A glycine in a surface loop lies at the center of this site, with no side chain to shield its backbone. The target is a bacterial AMP-binding enzyme C-terminal domain-containing protein, and the binder is a nanobody.

Target sequence: MYTGDIGVVDEDGFLSIVDRKKDVIITGGFNVYPKEVDEVLYEHPKILEACTIGVPDDYRGETVKAYVVLKPGETVTAEEVIAFCREKLSPYKVPRQVAFISEMPKSAVGKILRRELRDMEMKRKSNASQGAEKTAAAAN

Starting nanobody: QVQLQESGGGLVQPGGSLRLSCAASGTSSFSYLLGWYRQAPGKERELVASIFDDGEALYAESVEGRFTISRDNVKNTLYLQMNSLKPEDTAMYYCRDFVSGSWGQGTQVTVSS

This is the structural model for those sequences.
Amino acid sequence: MYTGDIGVVDEDGFLSIVDRKKDVIITGGFNVYPKEVDEVLYEHPKILEACTIGVPDDYRGETVKAYVVLKPGETVTAEEVIAFCREKLSPYKVPRQVAFISEMPKSAVGKILRRELRDMEMKRKSNASQGAEKTAAAAN
Amino acid sequence: QVQLQESGGGLVQPGGSLRLSCAASGTSSFSYLLGWYRQAPGKERELVASIFDDGEALYAESVEGRFTISRDNVKNTLYLQMNSLKPEDTAMYYCRDFVSGSWGQGTQVTVSS
Repeated sequence: MYTGDIGVVDEDGFLSIVDRKKDVIITGGFNVYPKEVDEVLYEHPKILEACTIGVPDDYRGETVKAYVVLKPGETVTAEEVIAFCREKLSPYKVPRQVAFISEMPKSAVGKILRRELRDMEMKRKSNASQGAEKTAAAAN
Repeated sequence: QVQLQESGGGLVQPGGSLRLSCAASGTSSFSYLLGWYRQAPGKERELVASIFDDGEALYAESVEGRFTISRDNVKNTLYLQMNSLKPEDTAMYYCRDFVSGSWGQGTQVTVSS
């Protein structure tokens, strides 16, 4: 019985289909599907949760960035995570960046919200670029 | 407007090699991102390889290790070295400048015994 969750419930697949169409990373003309990268990351023994997104890049349009939550007490470097992915994925799908965070942004039903990670990344890049430009202009 | 001309296609036996070339003509030069696509009969056109102006190259899984894309920015020419060719590589091959969106006319590669 339909209850009014039209974006979620008009056959729950409706909203999923829309999200899937928007969750593609285009780098160097190639499509990278975040779910494929995430599945590989989940194979890593120290990773608790992972979410891959595309982030802006001056040359590539977008590059692949993985957000990673580690299992309690574990440590691993971004370089080690990238190397793990390189063993299992074609080179263009391998993350160029890895960010470690304490928890994933999630919906009320526990679904990781890639859009929120993308929004956080866009704000971070904008602020860092403005700060870097001011520092460069003032210092030298 | 960029005019692209592919060459180097032909008929080759399985395991053979071919080298495709793509030249830009007229008053334009290549952009920072170029690629080779292919289209087999009855199939969608697919990106095979791409290359940036700094030489970084990306490849489709189906050709990784067998094909090498390269560019000569002085000669304004794009290349695709195709080794260990398989019947599945049979297709019309097109070069593309991703910034202008221009395509070439294509060059046929046929791999059969």

That glycine is target G28, and numbering runs sequentially along each chain, not by an antibody scheme. Nothing here is measured: structures are computed, and binding changes reflect how a model judges each interface.

## Candidate 1

Problem: In the binder's CDR2, S50 hydrogen-bonds to the target's G28 backbone, and L58 rests on target G28, F30 and Y92. What does S50G+L58R do?

Solution: It is predicted to weaken binding greatly, and no reliable pose emerges. Losing the hydrogen bond, putting a charge on an aromatic patch, or both could be responsible.

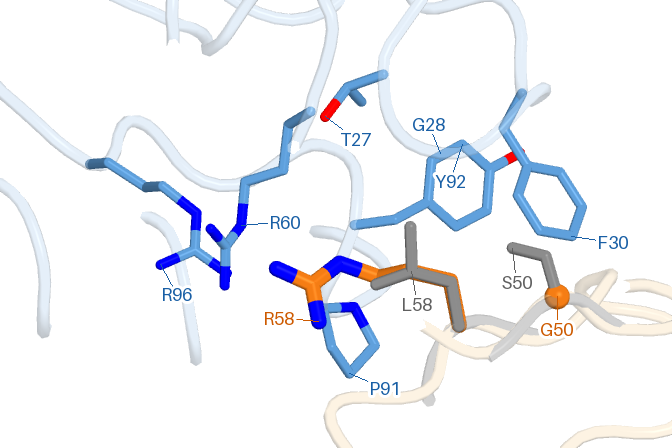
S50G+L58R laid onto the earlier pose, with old side chains gray, new ones orange, and target residues, including G28, F30 and Y92, blue. These views use one predicted model apiece and draw its polar contacts as dashes; the text goes by what most predictions agree on, which may be fewer bonds.

## Candidate 2

Problem: S50D alone replaces the binder hydroxyl bonded to target G28 with a carboxylate. How does it fare?

Solution: The predicted effect is strongly negative, with no dependable pose. Aspartate probably fits badly because it cannot donate a hydrogen bond and is costly to bury.

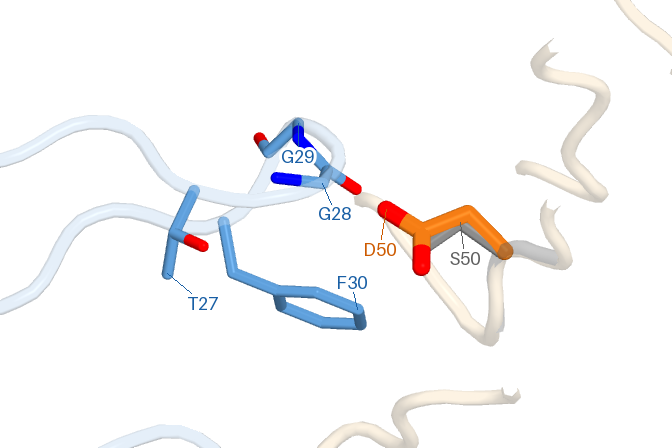
S50D laid onto the earlier pose, beside target T27, G28, G29 and F30.

## Candidate 3

Problem: Binder F52, in CDR2, lies against target G28, Y59 and R60. What follows from F52Q?

Solution: This is a far poorer predicted binder, and its placement is uncertain. A flexible amide likely cannot replace the ring's broad packing surface.

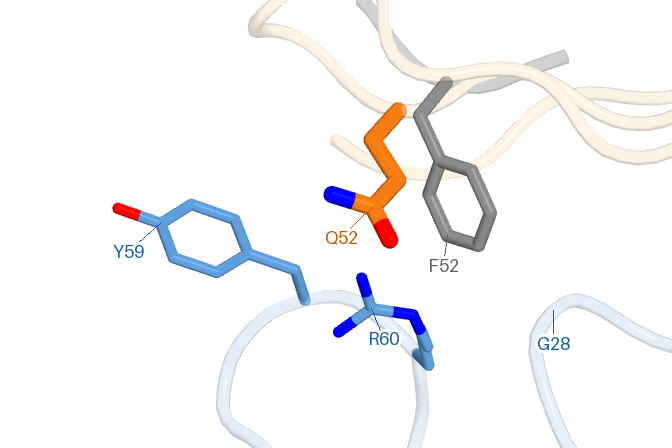
F52Q with target G28, Y59 and R60.

## Candidate 4

Problem: F52Y+F98L adds a hydroxyl to that same ring and shrinks the CDR3 residue touching target G29. What is the effect?

Solution: The pair is predicted to strengthen binding and becomes the running best. Binder Y52 contacts target G28 and R60 and gains a hydrogen bond to the G28 backbone, while binder L98 only grazes target G28 and G29. The new bond is a plausible cause, though neither swap is tested alone.

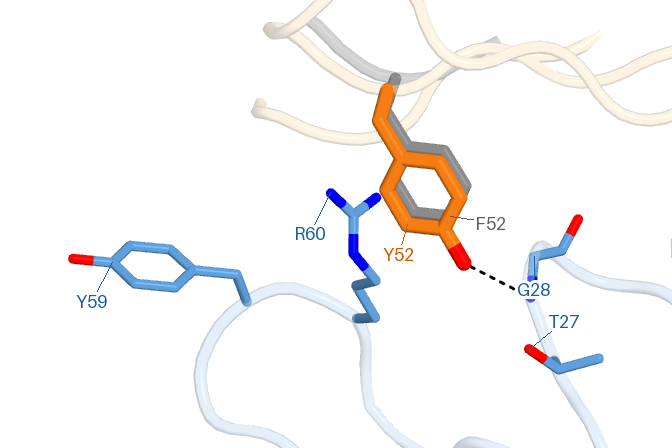
F52Y with target T27, G28, Y59 and R60.

## Candidate 5

Problem: Binder Y32, in CDR1, leans on target Y59, and binder Y52 bonds to target G28. What happens when Y32F+Y52F removes both hydroxyls?

Solution: The predicted effect is negative. Binder F32 touches target Y59 and R60, and binder F52 keeps its packing without the hydrogen bond. That loss may explain the drop, which comes even though binder E61 no longer sits near the like-charged target E36.

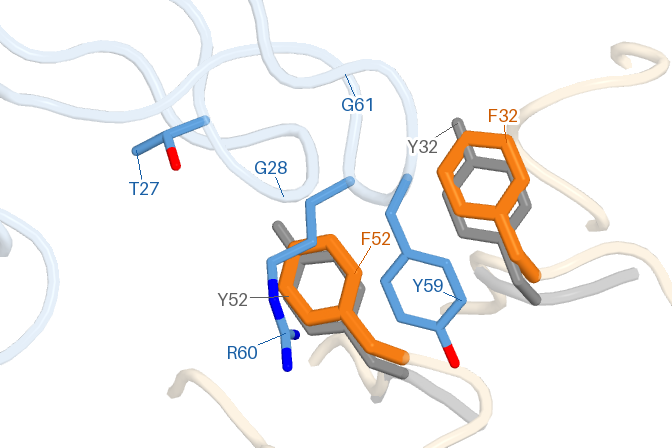
Y32F+Y52F with target G28, Y59 and R60.

## Candidate 6

Problem: Y32K trades the CDR1 ring resting on target Y59 for a long, positively charged side chain. Which way does binding move?

Solution: This is a better predicted binder, and K32 is carried forward. The lysine still lies against target Y59, so the contacts do not explain the gain. Attraction to nearby target D58 is one possibility.

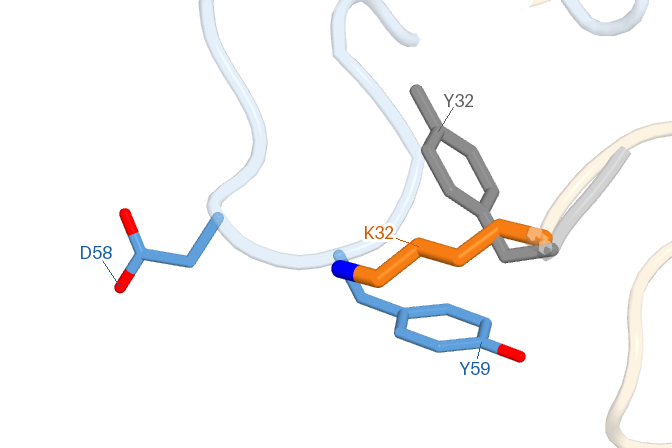
Y32K near target D58 and Y59, with the old binder laid onto the new pose.

## Candidate 7

Problem: Binder L33, in CDR1, sits against target G28, to which binder Y52 is hydrogen-bonded. How does L33F+Y52F compare with the running best?

Solution: It is predicted to weaken binding sharply, leaving no trustworthy pose. A bulky ring at position 33 may crowd the glycine loop, on top of the lost hydroxyl at 52.

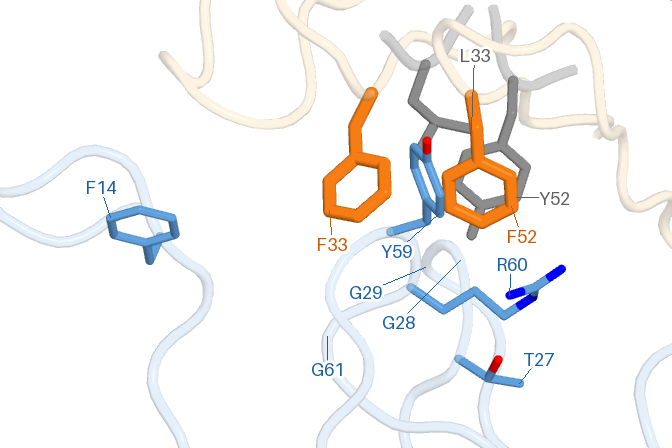
L33F+Y52F with target G28, G29, Y59 and R60.

## Candidate 8

Problem: Binder Y52 spans target G28, Y59 and R60, while binder L58 covers target G28, F30 and Y92. What does Y52H+L58Y do?

Solution: The predicted effect is large and negative. Binder Y58 keeps leucine's contacts and adds a hydrogen bond to target R60. Binder H52 bonds to the target's Y59 backbone but leaves G28, suggesting that new bonds elsewhere cannot replace that hold on the glycine.

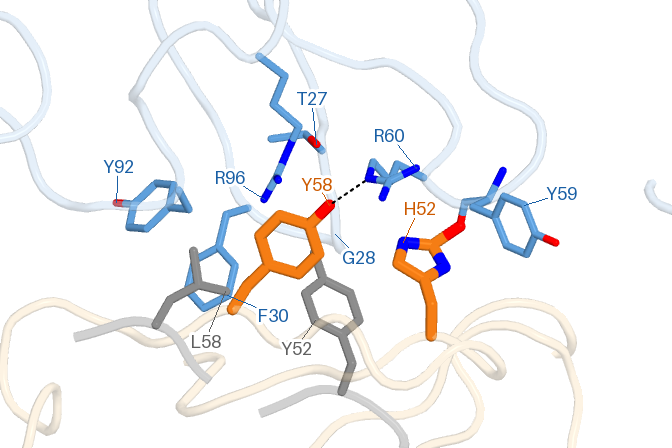
Y52H+L58Y with target G28, F30, Y59, R60 and Y92.

## Candidate 9

Problem: The binder's own Y59, in CDR2, just brushes target F30 and Y92. What comes of Y59H?

Solution: Predicted binding is essentially unchanged, and the swap is not kept. Histidine makes the same glancing contacts, so this side chain probably contributes little.

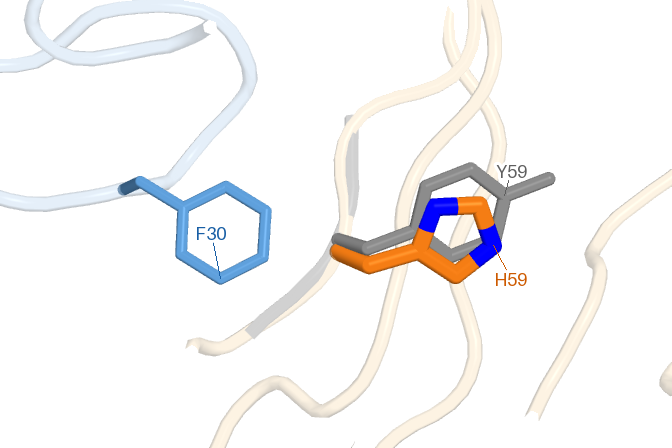
Binder swap Y59H beside target F30.

## Candidate 10

Problem: Binder K32 touches target Y59, and E56 in CDR2 forms salt bridges with target R60 and R96. How does K32E+E56D fare?

Solution: It is a much poorer predicted binder. Binder D56 retains the salt bridges, whereas E32 has no stable contact with the target. The charge reversal looks the likelier cause, although the shorter acid at 56 may also matter.

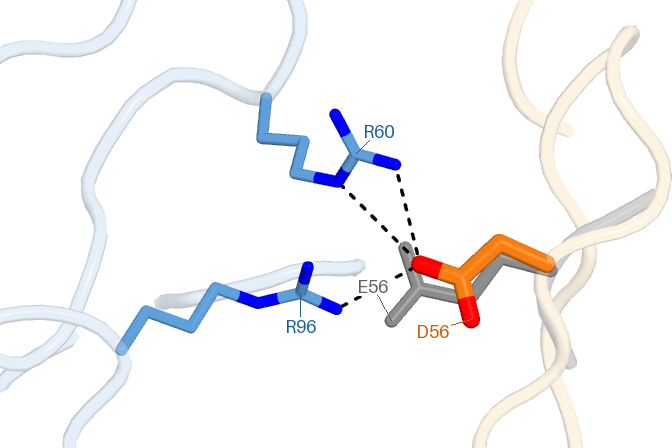
E56D with target R60 and R96.

## Candidate 11

Problem: Y52M+L98Y replaces the binder ring bonded to target G28 and enlarges the CDR3 leucine skimming target G28 and G29. What results?

Solution: The pair is predicted to weaken binding substantially. Binder Y98 settles against target G29, but binder M52 touches only target Y59 and R60. Binder D53 and D54 also lose hydrogen bonds to target Y59, hinting that the ring at 52 helps position CDR2.

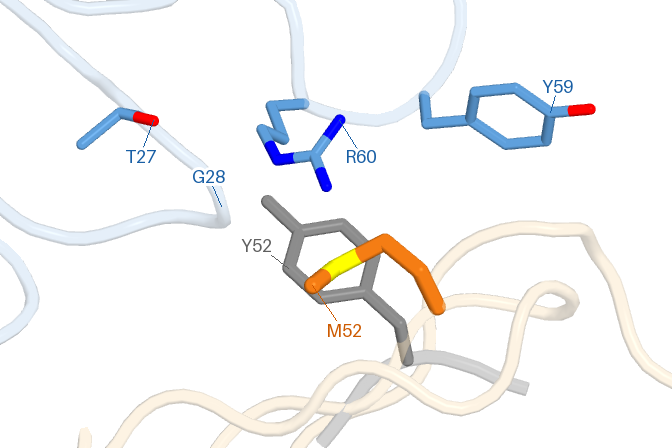
Y52M with target T27, G28, Y59 and R60.

## Candidate 12

Problem: Y52E puts an acid where the binder's tyrosine meets target G28, Y59 and the positively charged R60. What is the effect?

Solution: The predicted effect is strongly negative, and no convincing pose is found. Any attraction to the arginine apparently cannot make up for the ring and its hydroxyl.

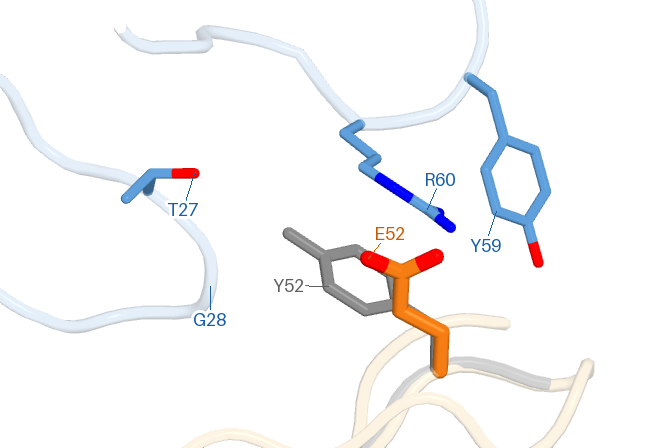
Y52E laid onto the earlier pose, near target G28, Y59 and R60.

## Candidate 13

Problem: L33N+Y52F changes the binder leucine lying on target G28 to a polar residue and removes the tyrosine hydroxyl bonded there. How does it compare?

Solution: It is a poorer predicted binder. Binder N33 scarcely reaches target G28 and Y59, binder F52 packs without a hydrogen bond, and binder D53 and D54 lose their bonds to target Y59. Candidate 7 differs only at position 33 and falls further, so bulk there seems more costly than polarity.

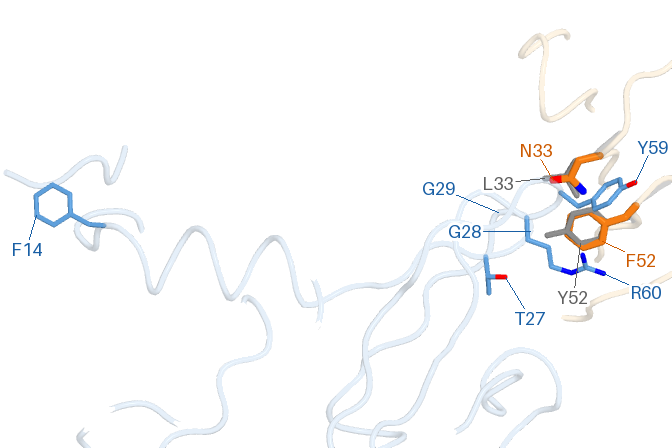
L33N+Y52F with target G28, G29, Y59 and R60.

## Candidate 14

Problem: Binder S50 bonds to the target's G28 backbone, and binder L98 lightly touches target G28 and G29. What does S50V+L98F do?

Solution: It is predicted to weaken binding greatly, with no reliable pose. The starting design accommodates F98, so suspicion falls on valine, which is branched and lacks serine's hydroxyl.

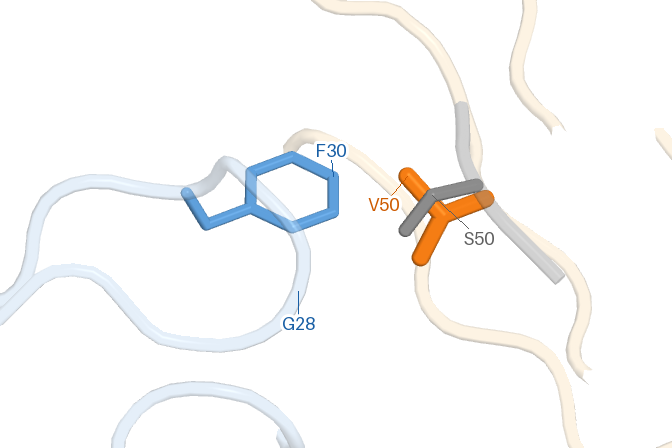
S50V with target G28 and F30.

## Candidate 15

Problem: Binder D54, in CDR2, has packing and a backbone hydrogen bond with target Y59, plus a salt bridge to target R60. V99, in CDR3, grazes target D12. What follows from D54N+V99D?

Solution: The predicted effect is positive, and both swaps join the running best. Binder N54 gives up the salt bridge but keeps the other contacts and adds a hydrogen bond to target Y59, while binder D99 makes no lasting contact. Binder K32 now also bonds to the target's Y59 backbone. A closer fit around that tyrosine may explain the gain, but neither swap is isolated.

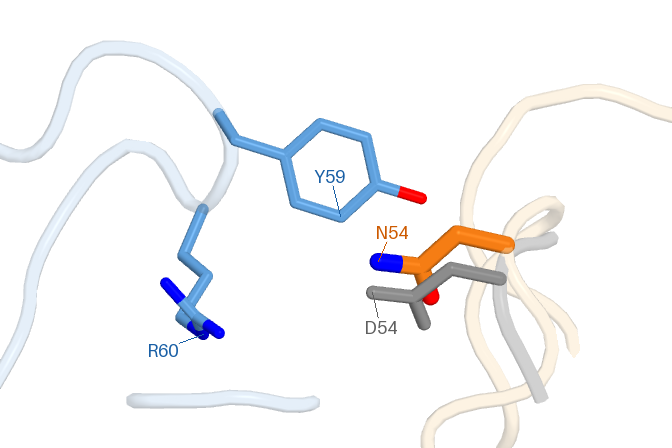
D54N with target Y59 and R60.

## Candidate 16

Problem: Binder K32 and N54 both touch and hydrogen-bond to target Y59. What happens when K32Y+N54D restores the starting residues?

Solution: This is a far poorer predicted binder. Binder Y32 merely rests on target Y59, and binder D54 leaves it while regaining the salt bridge to target R60. The bonds to the tyrosine appear to be worth more than that charge pair.

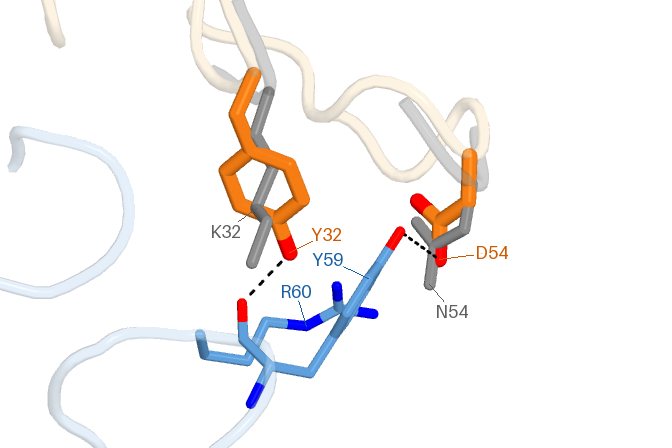
K32Y+N54D with target Y59 and R60.

## What the predictions favor

The overall best is candidate 15, carrying Y32K+F52Y+D54N+F98L+V99D. It is a far better predicted binder than the start, with an interface modelled at moderate confidence.

Final nanobody: QVQLQESGGGLVQPGGSLRLSCAASGTSSFSKLLGWYRQAPGKERELVASIYDNGEALYAESVEGRFTISRDNVKNTLYLQMNSLKPEDTAMYYCRDLDSGSWGQGTQVTVSS

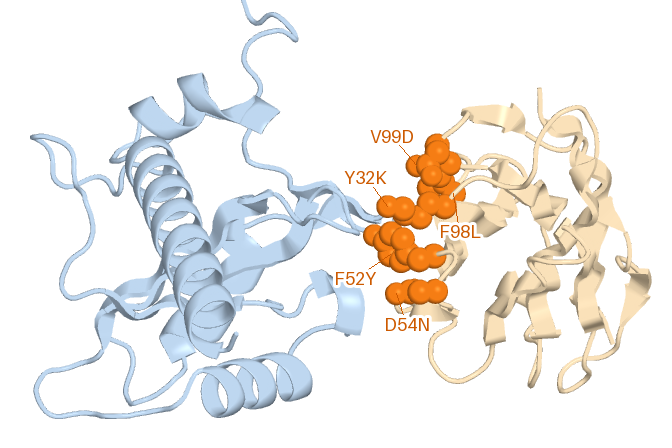
The whole final complex, with the target pale blue, the binder pale orange, and side chains that differ from the start as orange spheres.

The predictions favor a binder that surrounds target G28 and hydrogen-bonds to its backbone, using a small serine at 50, tyrosine at 52, and leucines at 33 and 58. Around target Y59 they favor lysine at 32 and, on the evidence of paired swaps, asparagine at 54, alongside binder D53.

An acid at binder position 56 pairs with target R60 and R96. The framework adds contacts that no swap tests: binder L47 and A60 meet target F30, E61 reaches target S90 and K93, and E64 touches target P91.

The predictions argue against replacing binder S50, putting a nonaromatic residue or histidine at 52, enlarging 33 or 58, or placing an acid at 32, though several of these warnings rest on paired swaps. Overall, they favor snug packing and hydrogen bonds at target G28 and Y59 over extra negative charge beside target R60.